# Mutating an antibody Fv against a Methanosphaera DUF4325 protein

The target is the DUF4325 domain-containing protein of Methanosphaera sp. rholeuAM74, or possibly one domain of it: MTIELKIVNYLDEYLISDKMAIALFNQIKNISDEKIIFDFTDVKHITPDFATQYVFIRENMAKNIEEINLTEEQKAIFMIAKIEL

The starting Fv is: VH: EVQLQESGPSLVKPSQTLSLTCSVTGDSISSSLLSWIRKFPGNKLEYMGYIVSTNITYYHPSLKSRISITRDTSKNQHYLQLSSVTTEDTATYYCANGDGEYWGEGTLVTVSA VL: DIVLTQSPATLSVTPGDSVSLSCRASQSVSNDLHWYQQKSHESPRLLIKYASGLESGIPSRFSGSGSGTDFTLSINSVETEDFGMYFCQQVYSSLLTFGGGTKLEIK

This is the structural model for those sequences.
């Protein structure tokens, strides 16, 4: 089963701190669906601190996480975070 | 249209706690992240911290032991508390939304014996 | 801390002159740099987001450029309402910081 979650409904338009990434994954850790889609519509800013923590947590989970509606700048920020992991 | 307005005392004695309120009006998703910024004499700006809609906070490390940012969603208000103030805390205090598009008018707070 | 160094500290010009204001970061901030104007007795006003993004309602005589560590705010043909303080701000780090400002004043 797949569930789609809009990021701004769980966090904020401004994804600034590592604490916010931790809070996101804490909110969804008990979801039984095999696949979670995070929808980044209306996200205005993502910092490297957020992206690094997000990627670290995601890569250490067994659950399938997909991101949709990222801007090109947001894709680049996450790509850098993956490389530097 | 989003409007922000700071309120609170203009004079605080050393060692006391400075308490300010930011009142937010208007229909805006941009009020979901609220920042506190201060401007010192000599035109230096300092970003103090923020609070987001889920009550997650960030504080400037130099202020972390003395600062508290909270919110009351029923009143659409945000609060700044800065404890153990000294004359070095004399500044104009602003609240602003997350991308800096809207700022309050600012309130001058003087810390003096 | 990411330190933003603005230069010059003061710039005296005649209306109609074109000017450039510098902001230099102590480390790369990518394009995560904003510019603000603050006139006497007013709150800061956002001019430019993300190095070059002109905000709605800001006159086209304002423009921003740069990336990494070196950024420039340009004002083509300064008007009398442009005098005041200009600040850069980086939004790259979760510890957000401002530059020290440039005062634009009438010669």
């Amino acid at each position: 089963m797949t569930i789609e979650l809009k990021i701004v409904n769980y966090l904020d338009e401004y994804l600034i701190s590592d604490k916010m990434a931790i809070a996101l994954f804490n909110q969804i850790k008990n979801i039984s669906d095999e696949k979670i889609i995070f929808d980044f519509t209306d996200v205005k800013h993502i910092t490297p601190d957020f992206a690094t923590q997000y990627v670290f947590i995601r890569e250490n989970m067994a659950k399938n996480i997909e991101e949709i509606n990222l801007t090109e700048e947001q894709k680049a920020i996450f790509m850098i975070a993956k490389i530097e992991l | 249209e989003v409007q922000l307005q700071e309120s609170g005392p203009s004079l605080v004695k050393p060692s006391q706690t400075l308490s300010l309120t930011c009142s937010v009006t208007g229909d805006s998703i941009s009020s979901s992240l609220l920042s506190w910024i201060r401007k010192f004499p000599g035109n230096k700006l300092e970003y103090m911290g923020y609070i987001v809609s889920t009550n997650i906070t960030y504080y400037h490390p130099s202020l972390k032991s003395r600062i508290s940012i909270t919110r009351d969603t029923s009143k659409n208000q945000h609060y700044l508390q800065l404890s153990s103030v000294t004359t070095e805390d004399t500044a104009t205090y602003y609240c602003a939304n997350g991308d800096g598009e809207y700022w309050g008018e600012g309130t001058l707070v003087t810390v003096s014996a | 801390d990411i330190v933003l160094t603005q230069s010059p500290a003061t710039l005296s010009v005649t209306p109609g002159d074109s000017v450039s204001l510098s902001c230099r970061a102590s480390q790369s901030v990518s394009n995560d740099l904003h510019w603000y104007q603050q006139k006497s007795h007013e709150s800061p006003r956002l001019l430019i987001k993300y190095a070059s993004g002109l905000e709605s309602g800001i006159p086209s005589r304002f423009s921003g450029s740069g990336s990494g560590t070196d950024f420039t705010l340009s004002i083509n043909s300064v008007e009398t309402e442009d005098f005041g303080m200009y600040f850069c701000q980086q939004v790259y780090s979760s510890l957000l910081t401002f530059g020290g400002g440039t005062k634009l004043e009438i010669k």

Numbering is sequential along each chain and follows no antibody scheme. Binder residues carry a VH or VL prefix, and unprefixed residues belong to the target. All structures and outcomes here are computed predictions, plausible but untested by experiment.

The site has two parts. One runs from V8 to A23, where a loop bearing D12, Y14 and I16 joins two helical segments, and it mainly faces VH, especially CDR-H2. The other, around H45, P48 and D49, faces VL.

## VH G98->I / VL D32->Y

VH G98 in CDR-H3 only grazes Y14, while VL D32 in CDR-L1 rests against H45. Per the model, the pair probably lowers affinity, so the starting Fv remains the working design. The mutant cannot be placed reliably on the target. Both side chains grow, making crowding plausible, but neither can be singled out.

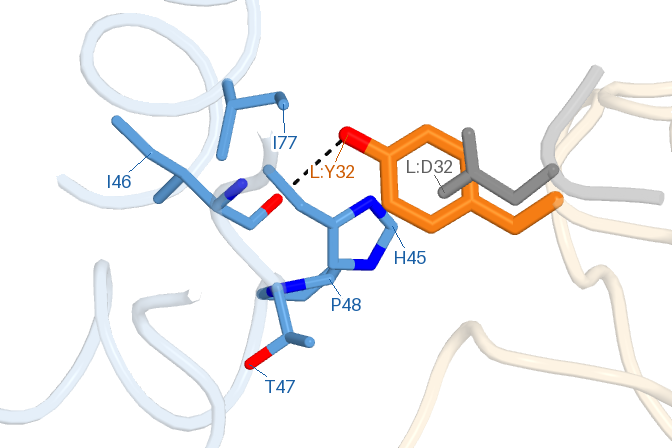
VL D32->Y near H45, T47 and P48, with the old side chain gray, the new one orange and target residues blue. Each close-up shows one of several predicted models, with close polar atoms joined by dashes; only those that persist from model to model count as bonds in the text.

## VH Y50->F / VL Y50->F

VH Y50 in CDR-H2 lies against I16, and VL Y50 in CDR-L2 both packs against and hydrogen-bonds to H45. Predicted binding is far worse than that of the working design, and no dependable pose emerges. Phenylalanine keeps each ring and removes only its hydroxyl, which suggests that at least one hydroxyl matters.

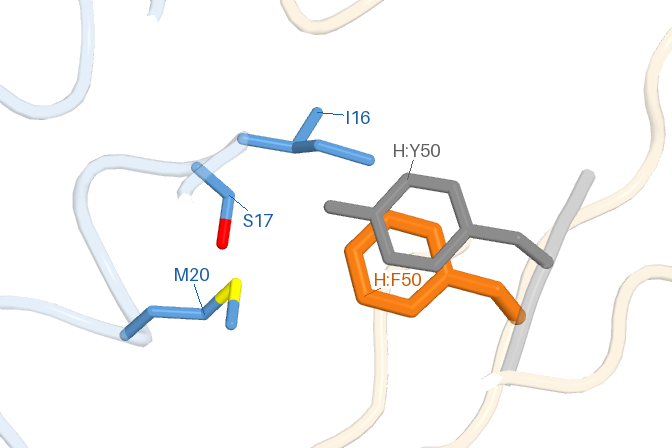
VH Y50->F beside I16, S17 and M20.

## VH T57->S

VH T57 in CDR-H2 makes a backbone hydrogen bond to K19. This mutation is thought to leave the Fv much less able to bind, and it is dropped. The pose becomes uncertain. The contacts do not explain why, since serine lacks only a methyl group and offers the same backbone.

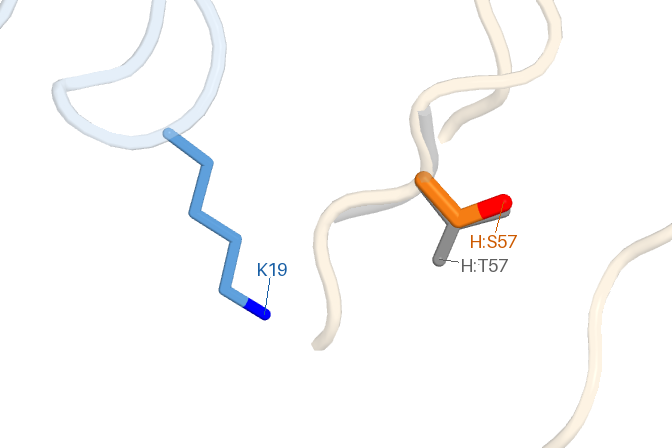
VH T57->S next to K19.

## VH Y58->D

VH Y58, also in CDR-H2, has no consistent contact with the target. After this mutation the Fv is predicted to bind much more tightly, and the mutant becomes the working design.

The aspartate lightly touches S17 and K19. Elsewhere, VH S53 gains a hydrogen bond to D12, and VL Y50 loses its bond to H45. A small, negative side chain may suit the neighborhood of the positive K19 better than a bulky ring, and may let the loop settle against D12.

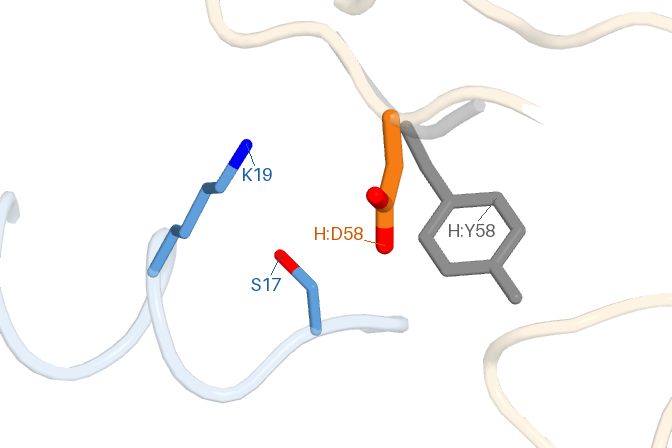
VH Y58->D with S17 and K19.

## VH L33->I / VL Y92->F

VH L33 in CDR-H1 contacts Y14 and I16 and bonds through its backbone to D12. VL Y92 in CDR-L3 leans on P48. The model indicates that this pair probably lowers affinity sharply, so it is set aside.

The phenylalanine still meets P48, but the isoleucine retains only Y14. Branching closer to the backbone may spoil the fit to the target loop, although the lost VL hydroxyl could also contribute.

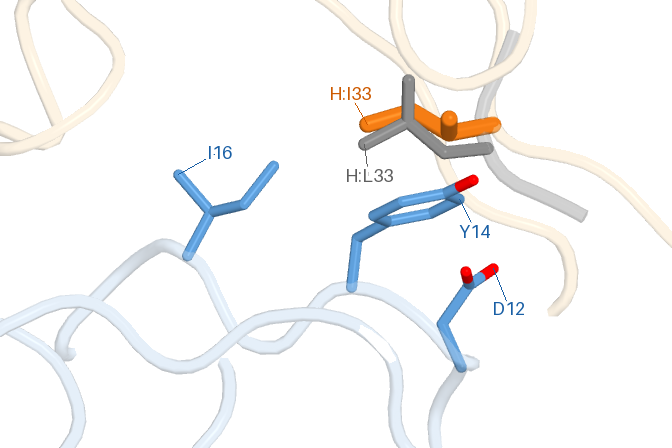
VH L33->I among D12, Y14 and I16.

## VH S53->V

VH S53 in CDR-H2 hydrogen-bonds to the backbone of L11 and holds D12 through both side chain and backbone. Computed binding with valine is worse than that of the working design, so serine stays.

Valine merely brushes L11 and D12. VH T54 also loses its packing against L11, and VH D99 a backbone bond to Y14. This spot appears to need a small hydrogen-bonding group, which valine cannot supply.

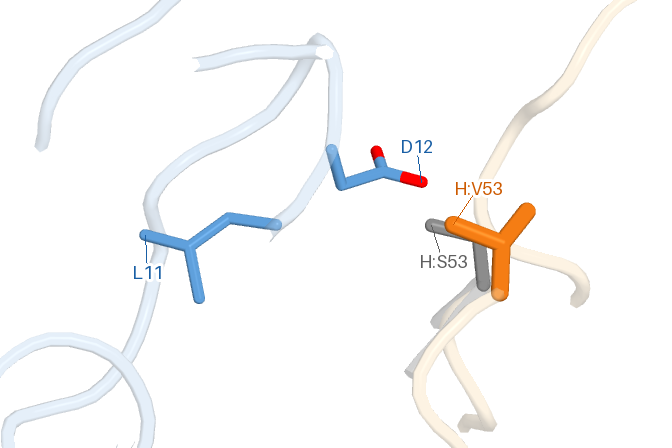
VH S53->V beside L11 and D12.

## VH I56->F / VL S93->Y

VH I56 in CDR-H2 sits against K19, M20 and A23 on a target helix, while VL S93 in CDR-L3 just reaches D49. The double mutant is expected to be far less able to bind and is discarded. There is no trustworthy pose to inspect, but one or both rings may be too large for the space.

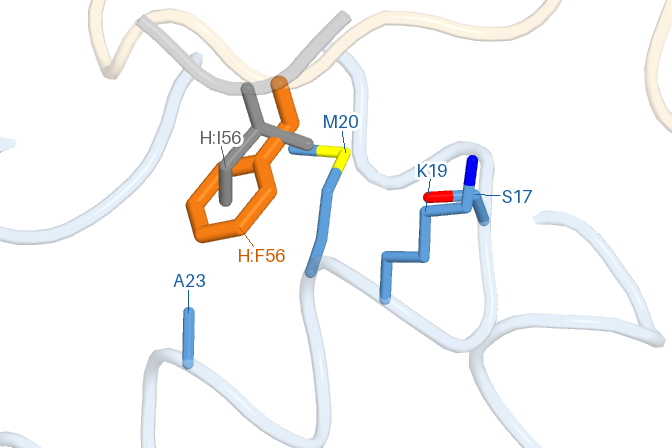
VH I56->F near K19, M20 and A23.

## VH V52->T / VH G98->S

VH V52 in CDR-H2 packs against D12 and M20, and VH G98 skims Y14. With both mutations, the Fv is predicted to bind about as before, and the working design is unchanged.

The serine now contacts Y14, while the threonine touches its neighbors only lightly. VH T54 gains a bond to the Y10 backbone, VH Y50 reaches M20 and VH D58 meets K19. However, VH S53 loses two hydrogen bonds and VH L33 loses Y14, so gains and losses seem to cancel.

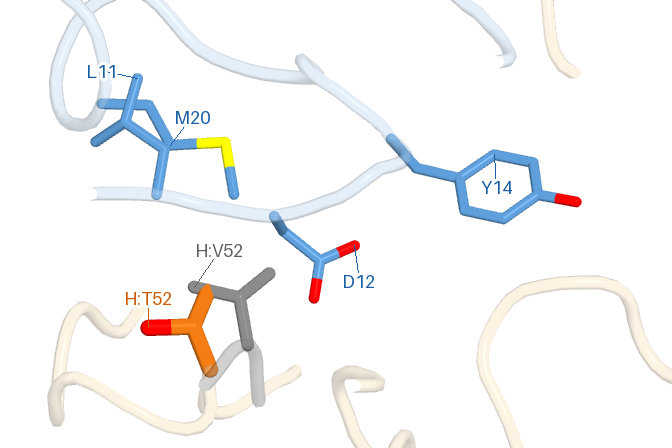
VH V52->T with L11, D12, Y14 and M20.

## VL S93->I / VL S94->D

In CDR-L3, VL S93 is at the edge of D49, whereas VL S94 contacts I16, S17 and D49 and bonds to D49 through side chain and backbone. Per the model, this pair probably costs a great deal of affinity, and it is not kept.

The isoleucine remains peripheral. The aspartate keeps only a glancing contact with I16, and VL V91 stops packing against H45. The likeliest cause is that D49 has exchanged a hydrogen-bond partner for a repelling negative charge.

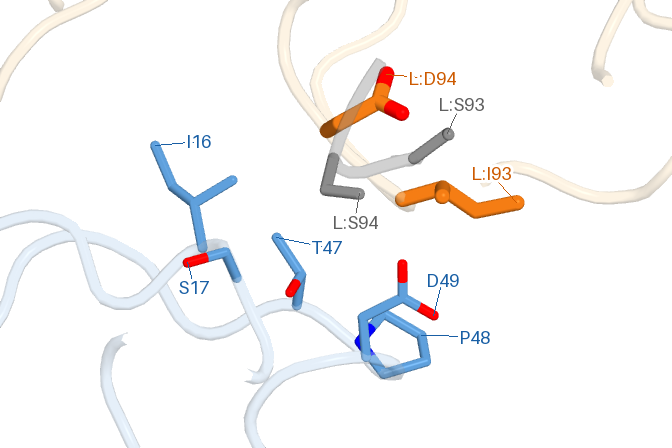
VL S93->I / VL S94->D near I16, S17, P48 and D49.

## VH V52->T / VH T57->S

VH V52 lies against D12 and M20, and VH T57 bonds through its backbone to K19. Modelled binding is better than that of the working design, so both mutations are carried forward alongside VH D58.

Each new residue keeps the old one's contacts. VH T54 gains a bond to the Y10 backbone, VH L33 packs against D12, and VH Y50 against M20. In exchange, VH S53 loses its bond to L11, VH I56 its contact with M20, and VH D99 its backbone bond to Y14.

CDR-H2 seems to reseat slightly. Since VH T57->S alone was strongly disfavored in the starting Fv, its effect probably depends on its neighbors, perhaps VH T52 or VH D58.

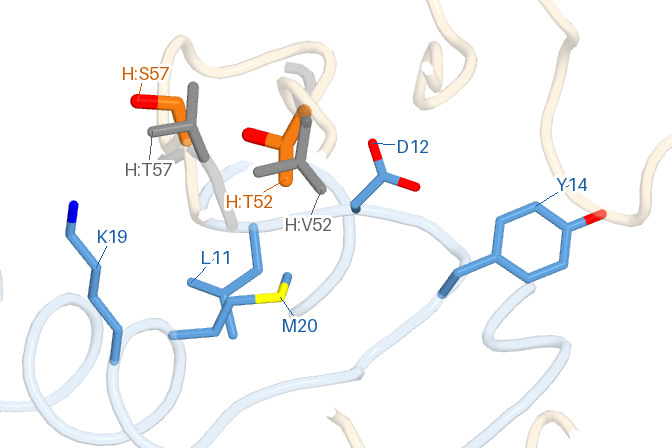
VH V52->T / VH T57->S with D12, K19 and M20.

## VH D58->N / VH D99->Q

VH D58 now rests against K19, though close to the like charge of D18. VH D99 in CDR-H3 contacts and hydrogen-bonds to Y14. The mutant is thought to be much less able to bind, and both aspartates stay. Its placement is unresolved. Two carboxylates become neutral amides, so charge may matter at either position, as may the extra length of glutamine.

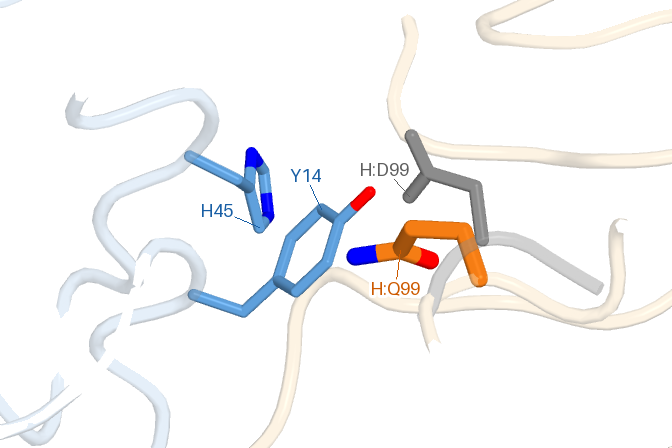
VH D99->Q near Y14 and H45.

## VL Y50->T / VL Y92->V

These tyrosines cover the second part of the site, VL Y50 at H45 and VL Y92 at P48. After the two mutations the Fv is expected to bind more loosely, so neither is retained.

Valine still contacts P48, but threonine scarcely reaches H45 and E73. H45 also loses its packing with VL D32 and its bond to the VL V91 backbone, and VH L33 no longer packs against D12. The smaller side chains probably leave the histidine less well enclosed.

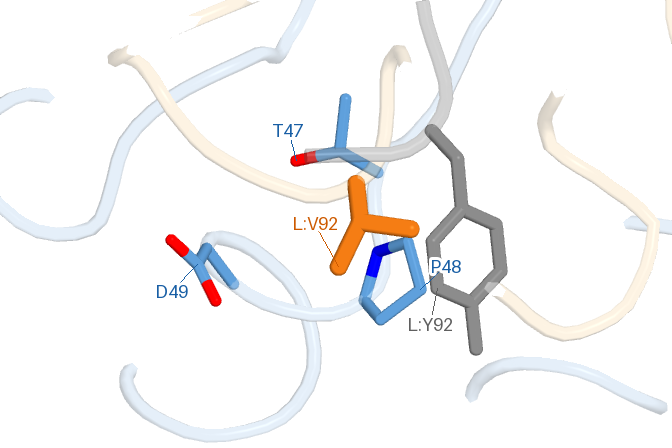
VL Y92->V beside T47, P48 and D49.

## VH S57->H / VL Y50->N

VH S57 supplies the backbone bond to K19, and VL Y50 lies against H45. According to the model, this pair probably reduces affinity greatly, and the working design stands.

Histidine preserves the K19 bond and VH I56 regains M20, but asparagine makes no lasting contact and VL S94 loses I16. Removing the ring beside H45 is the more visible defect, though a cost from the VH mutation cannot be excluded.

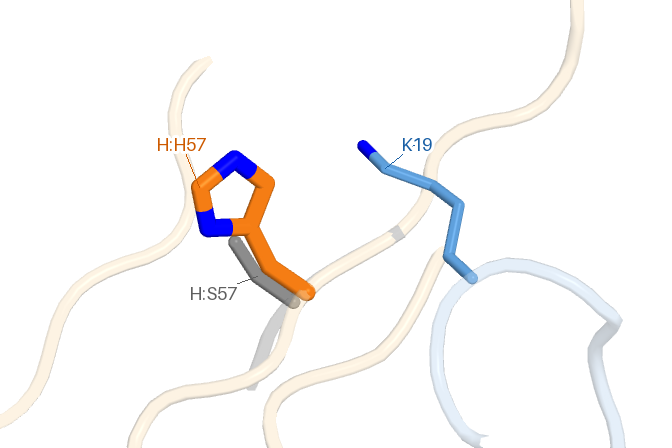
VH S57->H next to K19.

## VH L33->V / VH T54->V

VH L33 spans D12, Y14 and I16, with a backbone bond to D12. VH T54 in CDR-H2 packs against Y10 and L11 and hydrogen-bonds to their backbones. Predicted binding falls far below that of the working design, and the pair is dropped.

VH V33 keeps Y14 and I16 but loses D12, and VH V54 only packs against L11. Valine has threonine's shape without its hydroxyl, so lost hydrogen bonds are a likely cost. Gains elsewhere, including a salt bridge from VH D58 to K19, apparently do not compensate.

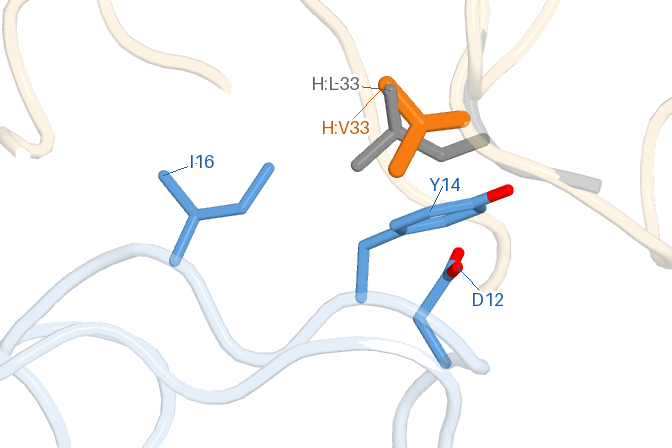
VH L33->V among D12, Y14 and I16.

## VH D58->S / VL D32->G

VH D58 contacts K19 and VL D32 contacts H45, but each is also near an acidic residue, D18 and E73 respectively. The mutant is predicted to be far less able to bind and is not adopted. Neither replacement holds a stable contact with the target. Any relief from repulsion seems to be outweighed by letting go of K19, H45 or both.

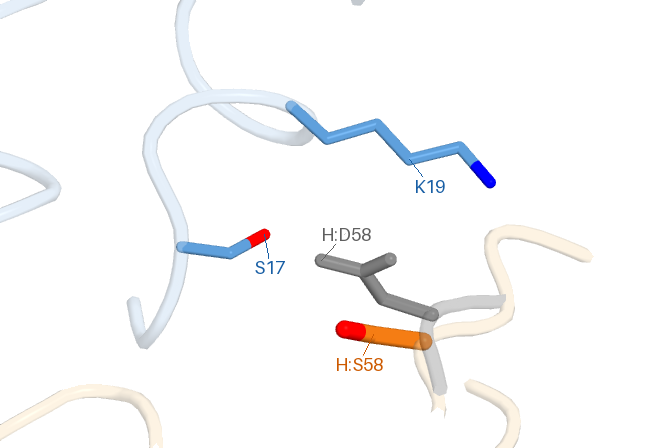
VH D58->S with S17 and K19.

## VH T52->F / VH T54->V

VH T52 sits against D12 and M20, while VH T54 bonds to the backbones of Y10 and L11. In the model, the mutated Fv likely binds much more loosely, so both threonines stay.

Phenylalanine still meets D12 and M20, but valine loses the hydrogen bonds and only brushes Y10, A23 and Q27. VH I56 loses A23, although the VH D58 salt bridge to K19 appears again. The ring may displace the loop, compounding the loss of the VH T54 hydroxyl.

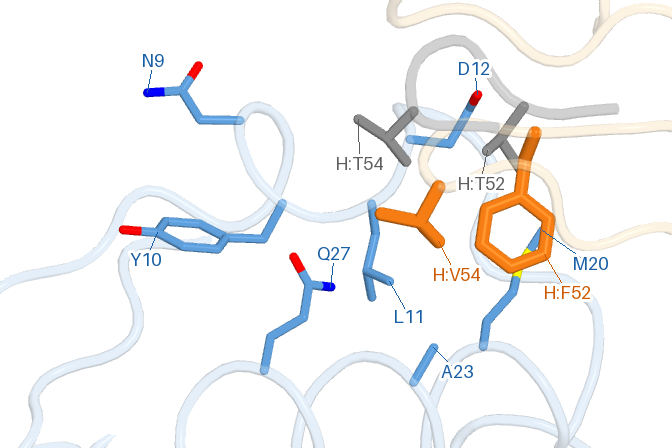
VH T52->F / VH T54->V near Y10, L11, D12, M20 and A23.

## VH N55->G / VL L96->R

VH N55 in CDR-H2 makes no persistent target contact, and VL L96 in CDR-L3 just touches I16. Per the model, the pair probably boosts affinity, and this mutant becomes the working design.

Glycine makes no regular contact either, and arginine only grazes Y14 and I16. VL D32 gains a hydrogen bond to H45 and VH D58 is no longer close to D18, while VH L33 loses its packing against D12 and VL S94 its backbone bond to D49. The benefit looks indirect. Glycine may ease the CDR-H2 turn, or arginine may offset nearby negative charge, but the two cannot be separated.

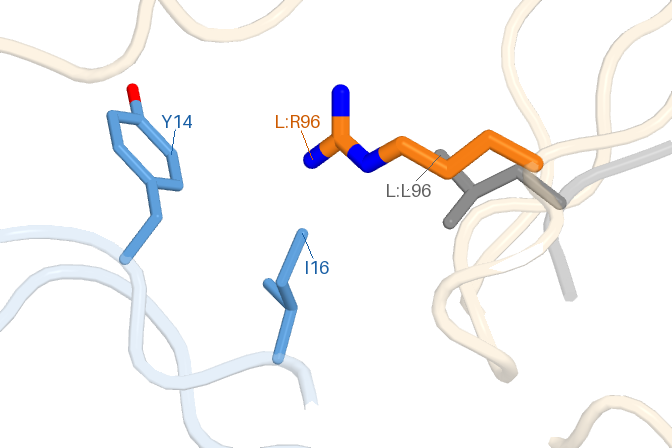
VL L96->R beside Y14 and I16.

## The final design and what the target wants

The best design carries VH V52->T / VH N55->G / VH T57->S / VH Y58->D / VL L96->R. It is predicted to bind far better than the starting Fv, with a confidently modelled interface.

Its sequence is: VH: EVQLQESGPSLVKPSQTLSLTCSVTGDSISSSLLSWIRKFPGNKLEYMGYITSTGISDYHPSLKSRISITRDTSKNQHYLQLSSVTTEDTATYYCANGDGEYWGEGTLVTVSA VL: DIVLTQSPATLSVTPGDSVSLSCRASQSVSNDLHWYQQKSHESPRLLIKYASGLESGIPSRFSGSGSGTDFTLSINSVETEDFGMYFCQQVYSSLRTFGGGTKLEIK

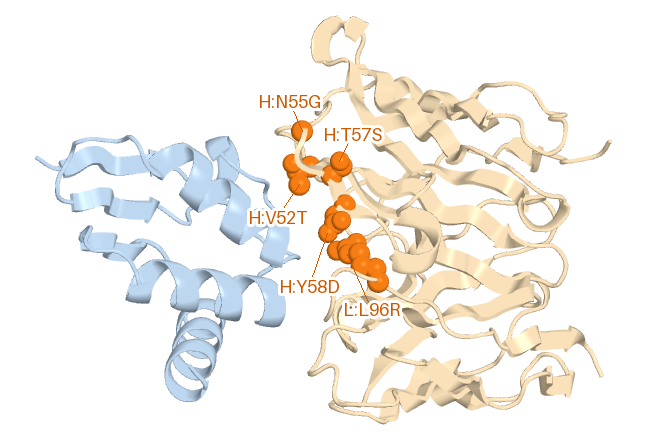
The final complex, with the target pale blue, the binder pale orange and side chains that differ from the start as orange spheres.

The predictions favor a CDR-H2 rich in small polar side chains: hydroxyls at VH S53 and VH T54 for D12 and the backbones of Y10 and L11, and an aspartate at VH 58 beside K19, the only gain traced to a single mutation. VH T52 with VH S57, and VH G55 with VL R96, are supported only as pairs.

Around that loop, they favor keeping VH L33 against Y14 and I16, VH Y50 at I16 and S17, the aliphatic VH I56 at A23, and VH D99 bonded to Y14. H45 is best enclosed by VL D32, the VL Y50 ring and the VL V91 backbone, with VL Y92 on P48 and a small, neutral VL S94 by I16 and S17.

They disfavor valine in place of the hydroxyls at VH 53 and VH 54, an acid at VL 94 near D49, smaller residues at VL 50, and new aromatic bulk at close contacts. Most of these warnings come from double mutants, so they are firmer for the combinations than for any one position.